Scientist: How does a small helical protein grip a surface where greasy side chains lie among charges and exposed loop backbone? That is the problem posed by this site on a DNA-binding response regulator from Flavobacteriaceae.

The target sequence: MTKFIRVLLIDDHPIIIDAYKNSLEQINALNSDLKFIVDSATCGDSALSKYELSLKNKPYDLIFVDINLPSNISKITSGEVLASIFKNLRHNVKIVIITGHYNALKFYNILQNINPDGLLYKSDIGIKAITKVVEDVINNVPYYSTSILQLLRKNISSKTTLNNIDKLLLYALNNGSKMKELKELLPLSQGGIEKRKRILKEVFKTQKQDDKALLKAAEENGFL

The starting 90-residue minibinder: NELIEYLIEKFKKAYKDKKAAMLLVYIKEFQGMDFDNDDIVAFAKFMIKRLGKEVKNKKLKKLYEILKIIADNPDLNEKKLIKLLKKIKF

Here is the predicted structure of the unmutated complex.
């Protein structure tokens, strides 16, 4: 019996997309019961367009999302926003998130905000890891890299999550945006922006420091 | 907040549109935030900009109308806004 699995690969590096395609082809060659129908997107806008088209045709069964995906023109459609959009669907789409940052706060945020079916650290990517995550996830077994689980267990203390508005604020500040521009880019008033920035400085332990210190800490934790 | 729940409910019905699906993510972010009326107005303007005035179907046109009412009435409290918004037929 042949099982068709519709896959969307979302990564801004075409070489990485090709590596995933090759890995999926090798799985299919070793297991004649599976056939992968693979599509890809290299930016947030194209991924969102493929989301819309899939609802008119056949939905995706499995989606790989690079969380560090550069946003489209406005940075609103991040890898995390894309994962959330697909997670909001009624059908059982499996979401695998790829992250390039080894950081407990980042991992905690992904788990709390998205609750993906799989979470891979980018340095762990290889044919073995891709094969295992596909096999586990299509069989309703969550897959998280052992290194991710070990780091999360060490960090049990209370945690504050960053939302997508916070991430948009960090991105805009990192690009040198001033308050006038921030008000155009964010869904917050000036007072709201100032309040969120203060909260972010608390999260990154830069309360008595300038915005450059905040941005450096955010980058070190994988939020930039 | 009753207004944010109203917006979630209406935007969920338009999940097949990519812009509405994307904006729903940001609407849900507001549930976990402490915000004031100025934030709600700014949020409505943010969504209007991304949704666009030239909308292709009745459902998106109604969402645009909802957001416009919120943005155009910065001095109305949540209860008055909801009362006004419930007059819109879907």
């Amino acid at each position: 019996m042949t099982k068709f699995i519709r896959v969307l690969l979302i990564d801004d590096h075409p070489i990485i997309i090709d590596a995933y395609k090759n890995s999926l082809e090798q799985i299919n060659a070793l297991n004649s019961d599976l056939k992968f129908i693979v599509d890809s997107a290299t930016c947030g806008d194209s991924a969102l367009s493929k989301y819309e088209l899939s609802l008119k045709n056949k939905p995706y069964d499995l989606i790989f999302v690079d969380i560090n995906l550069p946003s489209n023109i406005s940075k609103i459609t991040s890898g995390e926003v894309l994962a959330s959009i697909f997670k909001n669907l009624r059908h059982n789409v499996k979401i695998v998130i790829i992250t390039g940052h080894y950081n407990a706060l980042k991992f905690y945020n992904i788990l709390q905000n998205i609750n993906p079916d799989g979470l891979l650290y980018k340095s762990d990517i290889g044919i073995k890891a891709i094969t295992k995550v596909v096999e586990d996830v299509i069989n309703n077994v969550p897959y998280y890299s052992t290194s991710i689980l070990q780091l999360l267990r060490k960090n049990i203390s209370s945690k504050t999550t960053l939302n997508n508005i916070d991430k948009l604020l960090l991105y805009a500040l990192n690009n040198g945006s001033k308050m006038k521009e921030l008000k155009e880019l964010l869904p917050l008033s000036q007072g709201g922006i100032e309040k969120r920035k203060r909260i972010l400085k608390e999260v990154f332990k830069t309360q008595k420091q300038d915005d450059k210190a905040l941005l450096k800490a955010a980058e070190e934790n994988g939020f930039l | 907040n009753e207004l944010i729940e109203y917006l979630i409910e209406k935007f969920k019905k338009a999940y097949k549109d990519k812009k509405a699906a994307m904006l729903l993510v940001y609407i849900k972010e507001f549930q976990g935030m402490d915000f004031d009326n100025d934030d709600i107005v700014a949020f409505a303007k943010f969504m209007i900009k991304r949704l666009g005035k030239e909308v292709k179907n009745k459902k998106l046109k109604k969402l645009y109308e909802i957001l416009k009412i919120i943005a155009d009435n910065p001095d109305l409290n949540e209860k008055k806004l909801i009362k006004l918004l419930k007059k819109i037929k879907f």

Colleague: It has to cover the nonpolar patches while giving polar groups partners. All structures and binding effects here are computed, and none has been measured.

Scientist: Binder Tyr15, in a loop, rests on target Leu55 and Leu89 and makes a backbone hydrogen bond to Tyr51. Is Tyr15Phe a gain, a loss or neutral?

Colleague: A predicted loss. Phe15 keeps only Leu89, and binder Lys16 leaves target Leu55. The hydroxyl may help position this loop.

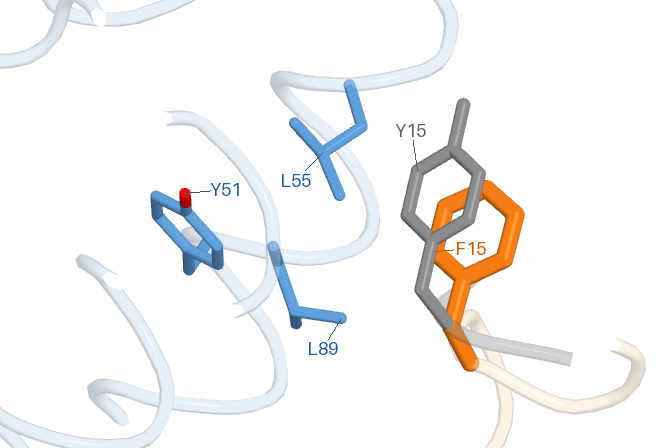
Tyr15Phe beside target Tyr51, Leu55 and Leu89, with the old side chain gray, the new one orange and target residues blue. Throughout, dashed lines are the polar contacts of just the one model drawn; some don't hold up in repeat predictions, and the text doesn't count them.

Scientist: Binder Ala42, in helix 3, touches target Leu188. Predict what Ala42Arg does to engagement.

Colleague: Probably much weaker engagement. No reliable bound arrangement emerges, perhaps because a charge sits badly against that leucine.

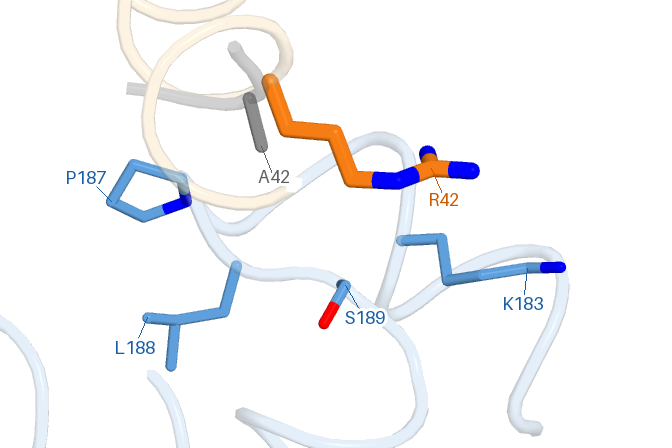
Ala42Arg with target Lys183, Pro187, Leu188 and Ser189.

Scientist: Binder Val25, in helix 2, nestles against target Val81, Ser84 and Ile85. What is the impact of Val25Glu?

Colleague: Predicted binding strength decreases. Glu25 finds no lasting contact and the binder shifts. This largely nonpolar patch likely resists burying a carboxylate.

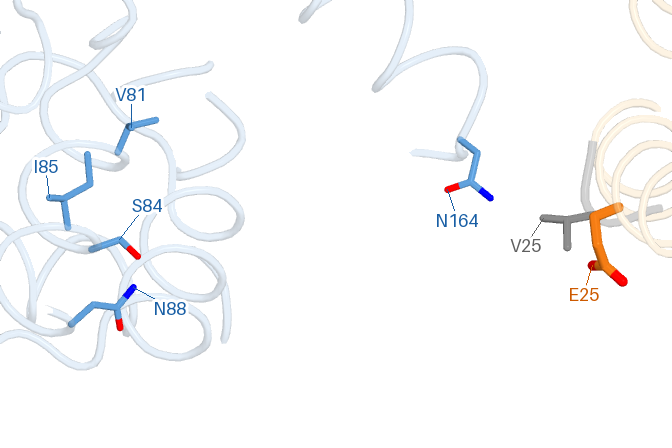
Val25Glu with target Val81, Ser84, Ile85, Asn88 and Asn164.

Scientist: Binder Glu29, in helix 2, lies against target Asn163, Asn164 and Ile165, hydrogen-bonding to Asn164, backbone included. Does Glu29Asp cost us anything?

Colleague: No, it gains predicted binding and becomes the running best. Asp29 keeps those hydrogen bonds and still touches Asn163 and Ile165. The shorter side chain may give up less freedom to make the same bonds.

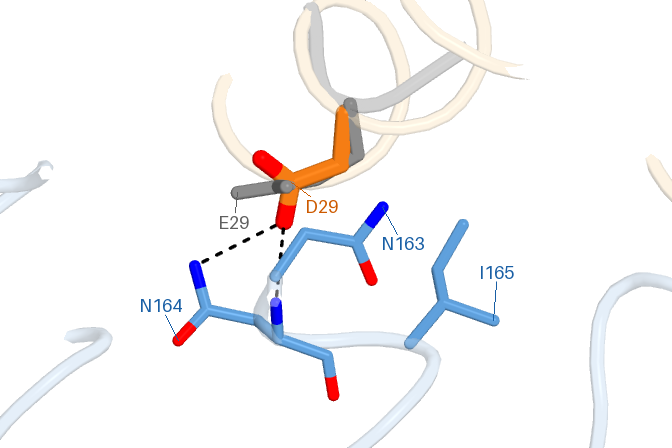
Glu29Asp with target Asn163, Asn164 and Ile165.

Scientist: With Asp29 in place, binder Phe46 in helix 3 meets target Leu168, Leu185, Leu186 and Pro187. After Phe46Leu, is binding more or less avid?

Colleague: Apparently neither; modeled binding looks unchanged, so Phe46 stays. Leu46 reaches only Leu186 and Pro187, but binder Phe30 and Asp39 pick up target Leu188, which may compensate.

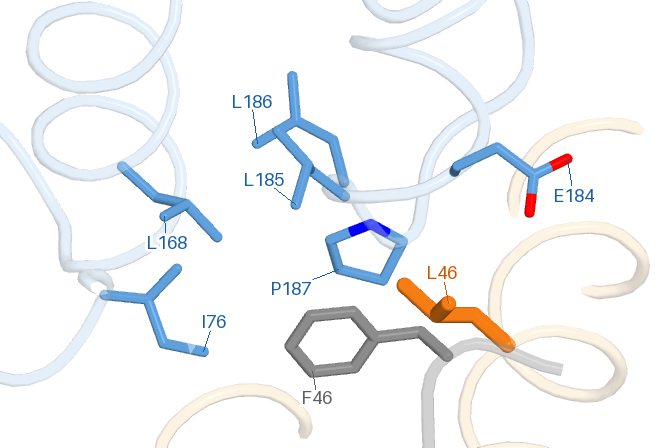
Phe46Leu with target Ile76, Leu168 and Glu184 through Pro187.

Scientist: How's binding affected by Phe46Met, at that same nonpolar patch?

Colleague: Negatively, in the prediction. Met46 touches target Leu185, Leu186 and Pro187, so contacts alone don't explain why it trails leucine. Its flexibility may be a cost.

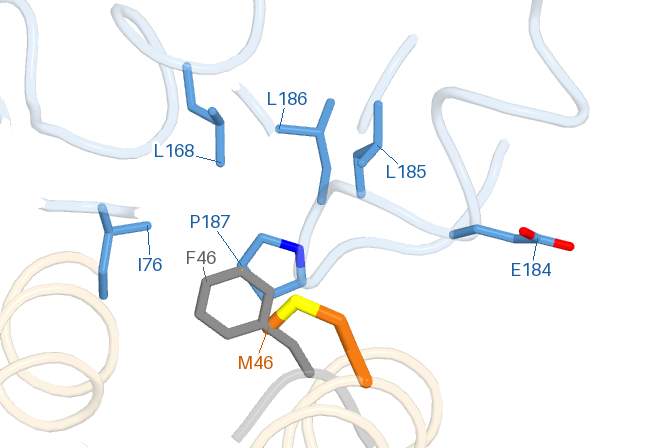
Phe46Met with target Ile76, Leu168 and Glu184 through Pro187.

Scientist: Binder Lys18, in helix 2, lies along target Leu48 and Glu52, with a hydrogen bond to Ser49 and a backbone one to Glu52. How would you label Lys18Ile?

Colleague: A large predicted loss. Ile18 still touches Leu48 and Glu52, but both hydrogen bonds go. Packing alone seems insufficient at this polar spot.

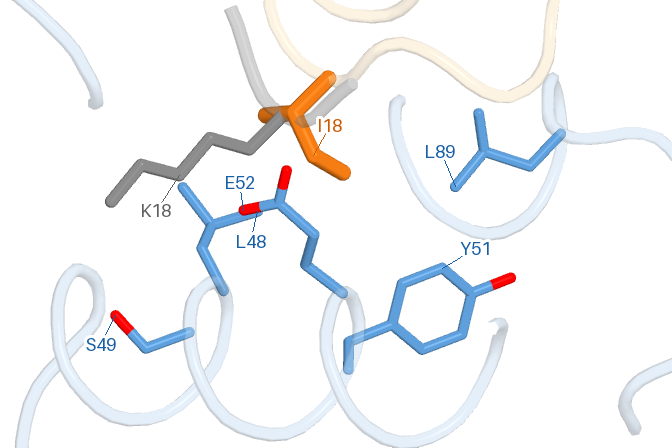
Lys18Ile with target Leu48, Ser49, Tyr51, Glu52 and Leu89.

Scientist: Binder Phe43, in helix 3, sits against target Pro187. What do you expect from Phe43Ile?

Colleague: Probably far weaker engagement, with no dependable placement of the binder. Aromatic faces pack well on proline, and a branched side chain may be a poor substitute.

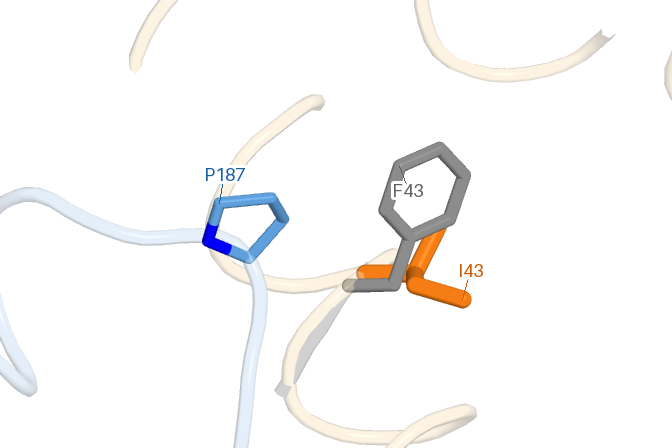
Phe43Ile, laid onto the earlier design's pose, with target Pro187.

Scientist: Back to binder Lys18 and its hydrogen bonds to target Ser49 and Glu52. What does Lys18Tyr do to binding strength?

Colleague: It decreases in the model. Tyr18 touches only Glu52 and makes neither bond. Both replacements also remove a positive charge near that glutamate, which may contribute.

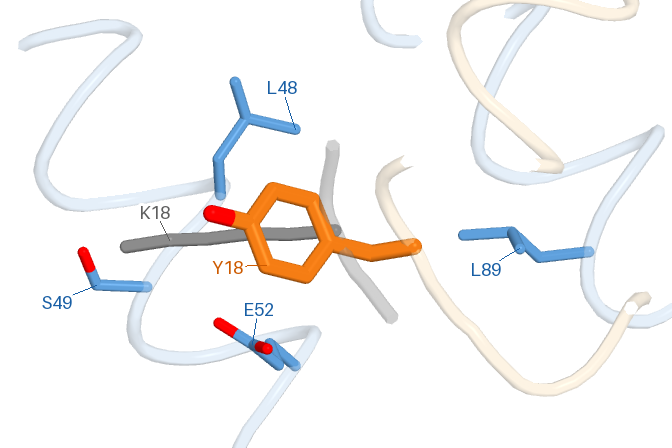
Lys18Tyr with target Leu48, Ser49, Glu52 and Leu89.

Scientist: Is there a cost to Ala42Met, where the binder's alanine meets target Leu188?

Colleague: No cost; predicted binding holds, and the running best stands. Met42 keeps Leu188 and adds target Lys183 and Ser189. A long side chain fits, suggesting that arginine's problem is its charged end.

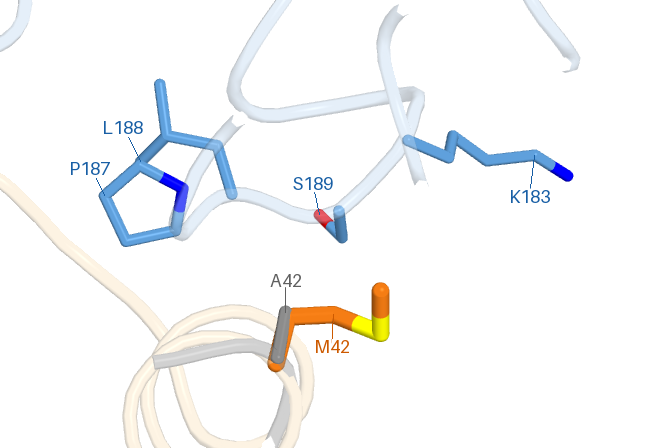
Ala42Met with target Lys183, Pro187, Leu188 and Ser189.

Scientist: In the running best, binder Val25 contacts target Ser84 and Ile85. Does Val25Ile bind more or less avidly?

Colleague: About as avidly, the model suggests, so valine stays. Ile25 keeps both contacts and reaches target Asn164. Nonpolar character seems to matter more than one extra carbon.

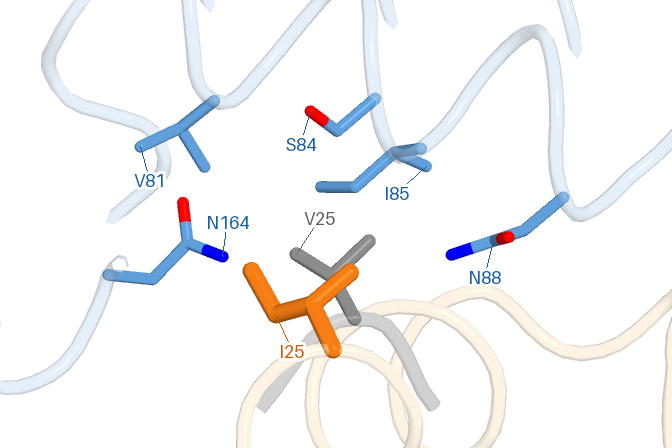
Val25Ile with target Val81, Ser84, Ile85, Asn88 and Asn164.

Scientist: Binder Phe46 still rests on target Leu168, Leu185, Leu186 and Pro187. How's binding affected by Phe46Trp?

Colleague: Very positively, as predicted, and this candidate becomes the running best. Trp46 touches target Ile76, Leu186 and Pro187 and hydrogen-bonds to the Leu185 backbone, while binder Tyr26 takes up target Leu168. The indole likely helps by pairing a broad face with an NH donor, which phenylalanine, leucine and methionine side chains lack.

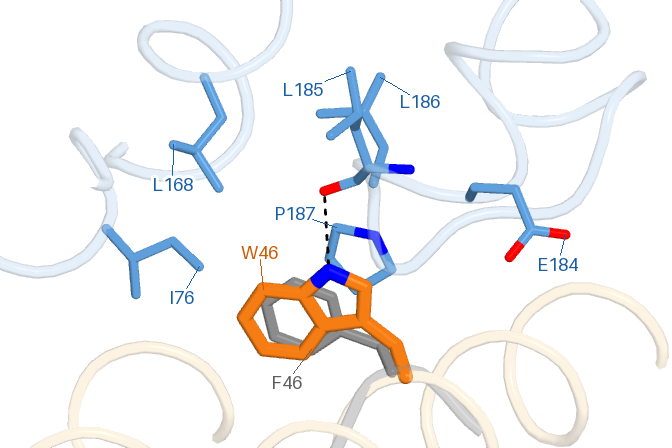
Phe46Trp with target Ile76, Leu168 and Glu184 through Pro187.

Scientist: Now with Asp29 and Trp46, binder Phe30 in helix 2 leans on target Ile165. Is Phe30Asp a gain, a loss or neutral?

Colleague: A large computed loss. Asp30 only grazes Ile165. Binder Met33 loses target Ile165 and Leu188, and binder Asp34 loses packing against target Lys195. The ring probably supports a nonpolar cluster that a charge disrupts.

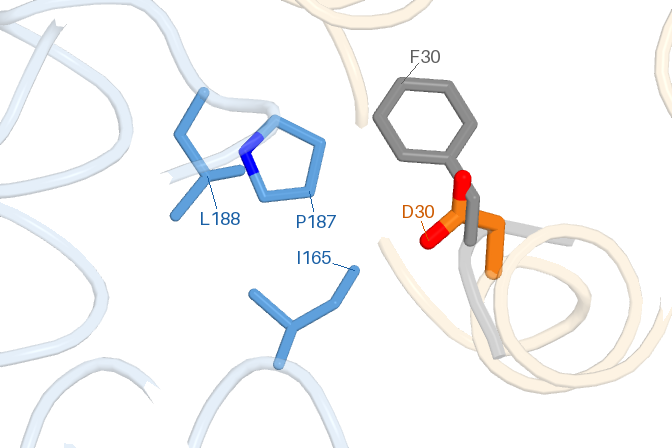
Phe30Asp with target Ile165, Pro187 and Leu188.

Scientist: Binder Lys16, in a loop, touches target Leu55. Predict the consequence of Lys16Ile.

Colleague: Probably no change in engagement, so lysine stays. Ile16 also touches Leu55, suggesting that this contact needs no charge.

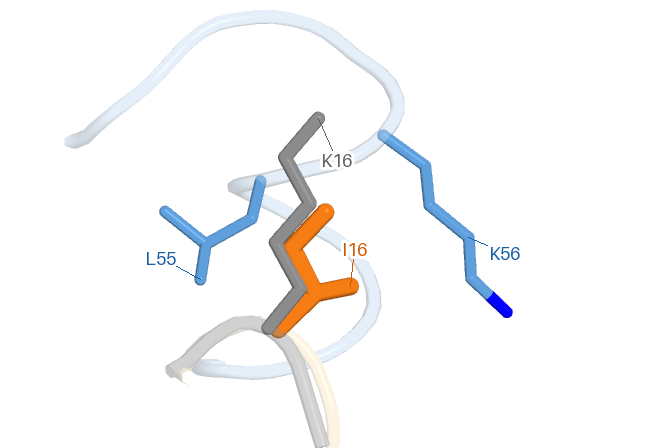
Lys16Ile with target Leu55 and Lys56.

Scientist: What is the impact of Phe43Tyr, at the binder ring facing target Pro187?

Colleague: Predicted binding strength falls sharply. Tyr43 still meets Pro187, yet binder Tyr15 and Lys16 lose target Leu55, and the backbone bond to target Tyr51 goes. The hydroxyl may be hard to accommodate, though the local contact doesn't explain those distant losses.

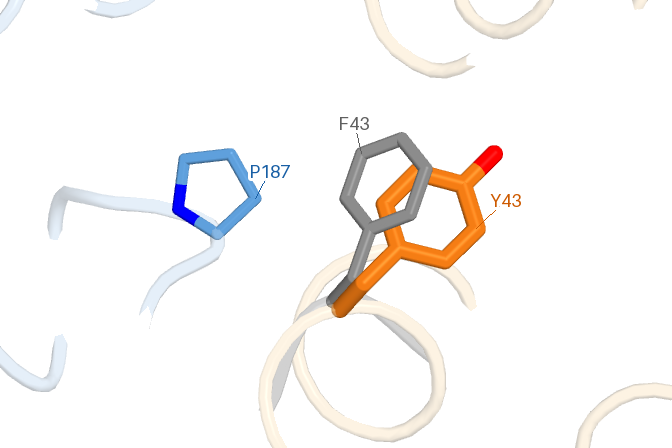
Phe43Tyr with target Pro187.

Scientist: Does Lys16Leu cost anything, where the binder's lysine meets target Leu55?

Colleague: Yes, some predicted binding is lost. Leu16 keeps Leu55, but binder Tyr15 loses it, and both Tyr15 and binder Ala21 lose their contacts with target Tyr51. Since isoleucine is tolerated, leucine's shape may unsettle the loop.

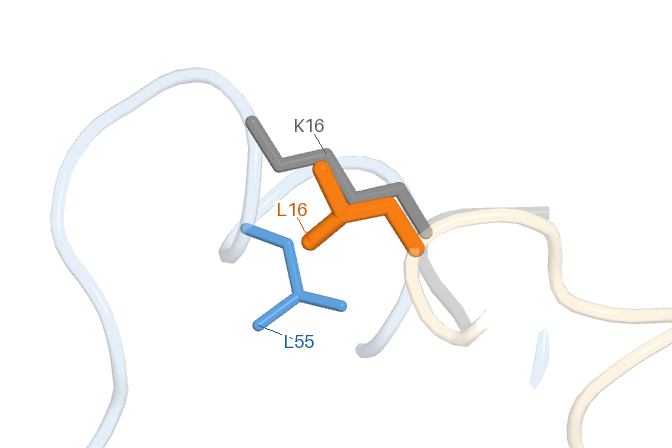
Lys16Leu with target Leu55.

Scientist: Binder Ala21, in helix 2, sits against target Tyr51. After Ala21Tyr, is binding more or less avid?

Colleague: Much less avid, the prediction suggests. Tyr21 has no stable target contact, and the binder's Tyr15–Lys16 loop lets go of target Tyr51 and Leu55. There is probably no room for a ring.

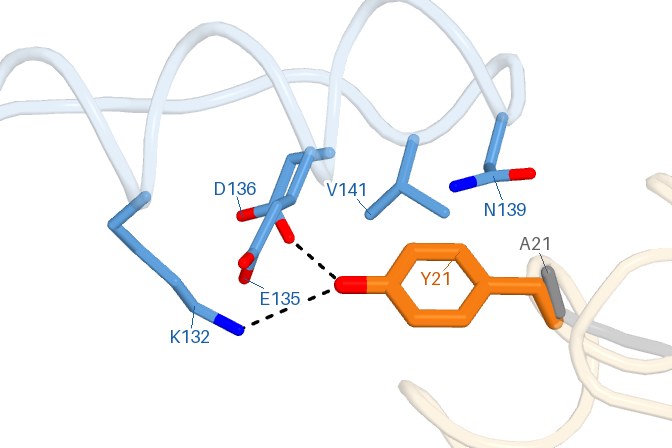
Ala21Tyr, with the old binder laid onto the new pose, and target Lys132, Glu135, Asp136, Asn139 and Val141.

Scientist: Which candidate is best overall?

Colleague: The one carrying Glu29Asp and Phe46Trp. Its predicted binding is far better than the starting design's, and its interface is modeled with confidence.

The final sequence: NELIEYLIEKFKKAYKDKKAAMLLVYIKDFQGMDFDNDDIVAFAKWMIKRLGKEVKNKKLKKLYEILKIIADNPDLNEKKLIKLLKKIKF

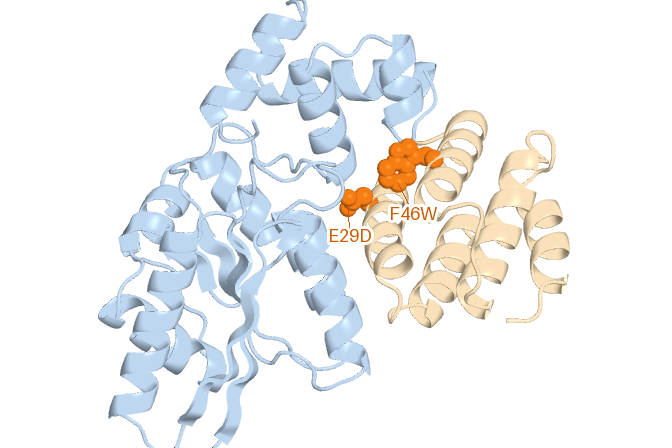
The final complex, target pale blue and binder pale orange, with the side chains that differ from the start as orange spheres.

Scientist: So what does this target want from a binder?

Colleague: The predictions favor a closely fitted nonpolar core with specific hydrogen bonds around it. On the binder, that means tryptophan at 46 to span target Ile76 and Pro187 and bond to the Leu185 backbone, phenylalanine at 43 on target Pro187, and phenylalanine at 30 on target Ile165. Position 25 suits valine or isoleucine, 42 accepts alanine or methionine, and 21 is best left small.

For polar contacts, they favor binder Asp29 at target Asn164 and binder Lys18 at target Ser49 and Glu52, with Tyr15 in the nearby loop. The final model also pairs binder Asp34 and Lys49 with target Lys195 and Glu184, though no edit probes those salt bridges.

They disfavor acids at binder positions 25 and 30, arginine at 42, bulk at 21, leucine at 16, methionine at 46, giving up Lys18's hydrogen bonds, and even adding a hydroxyl at 43 or removing one at 15.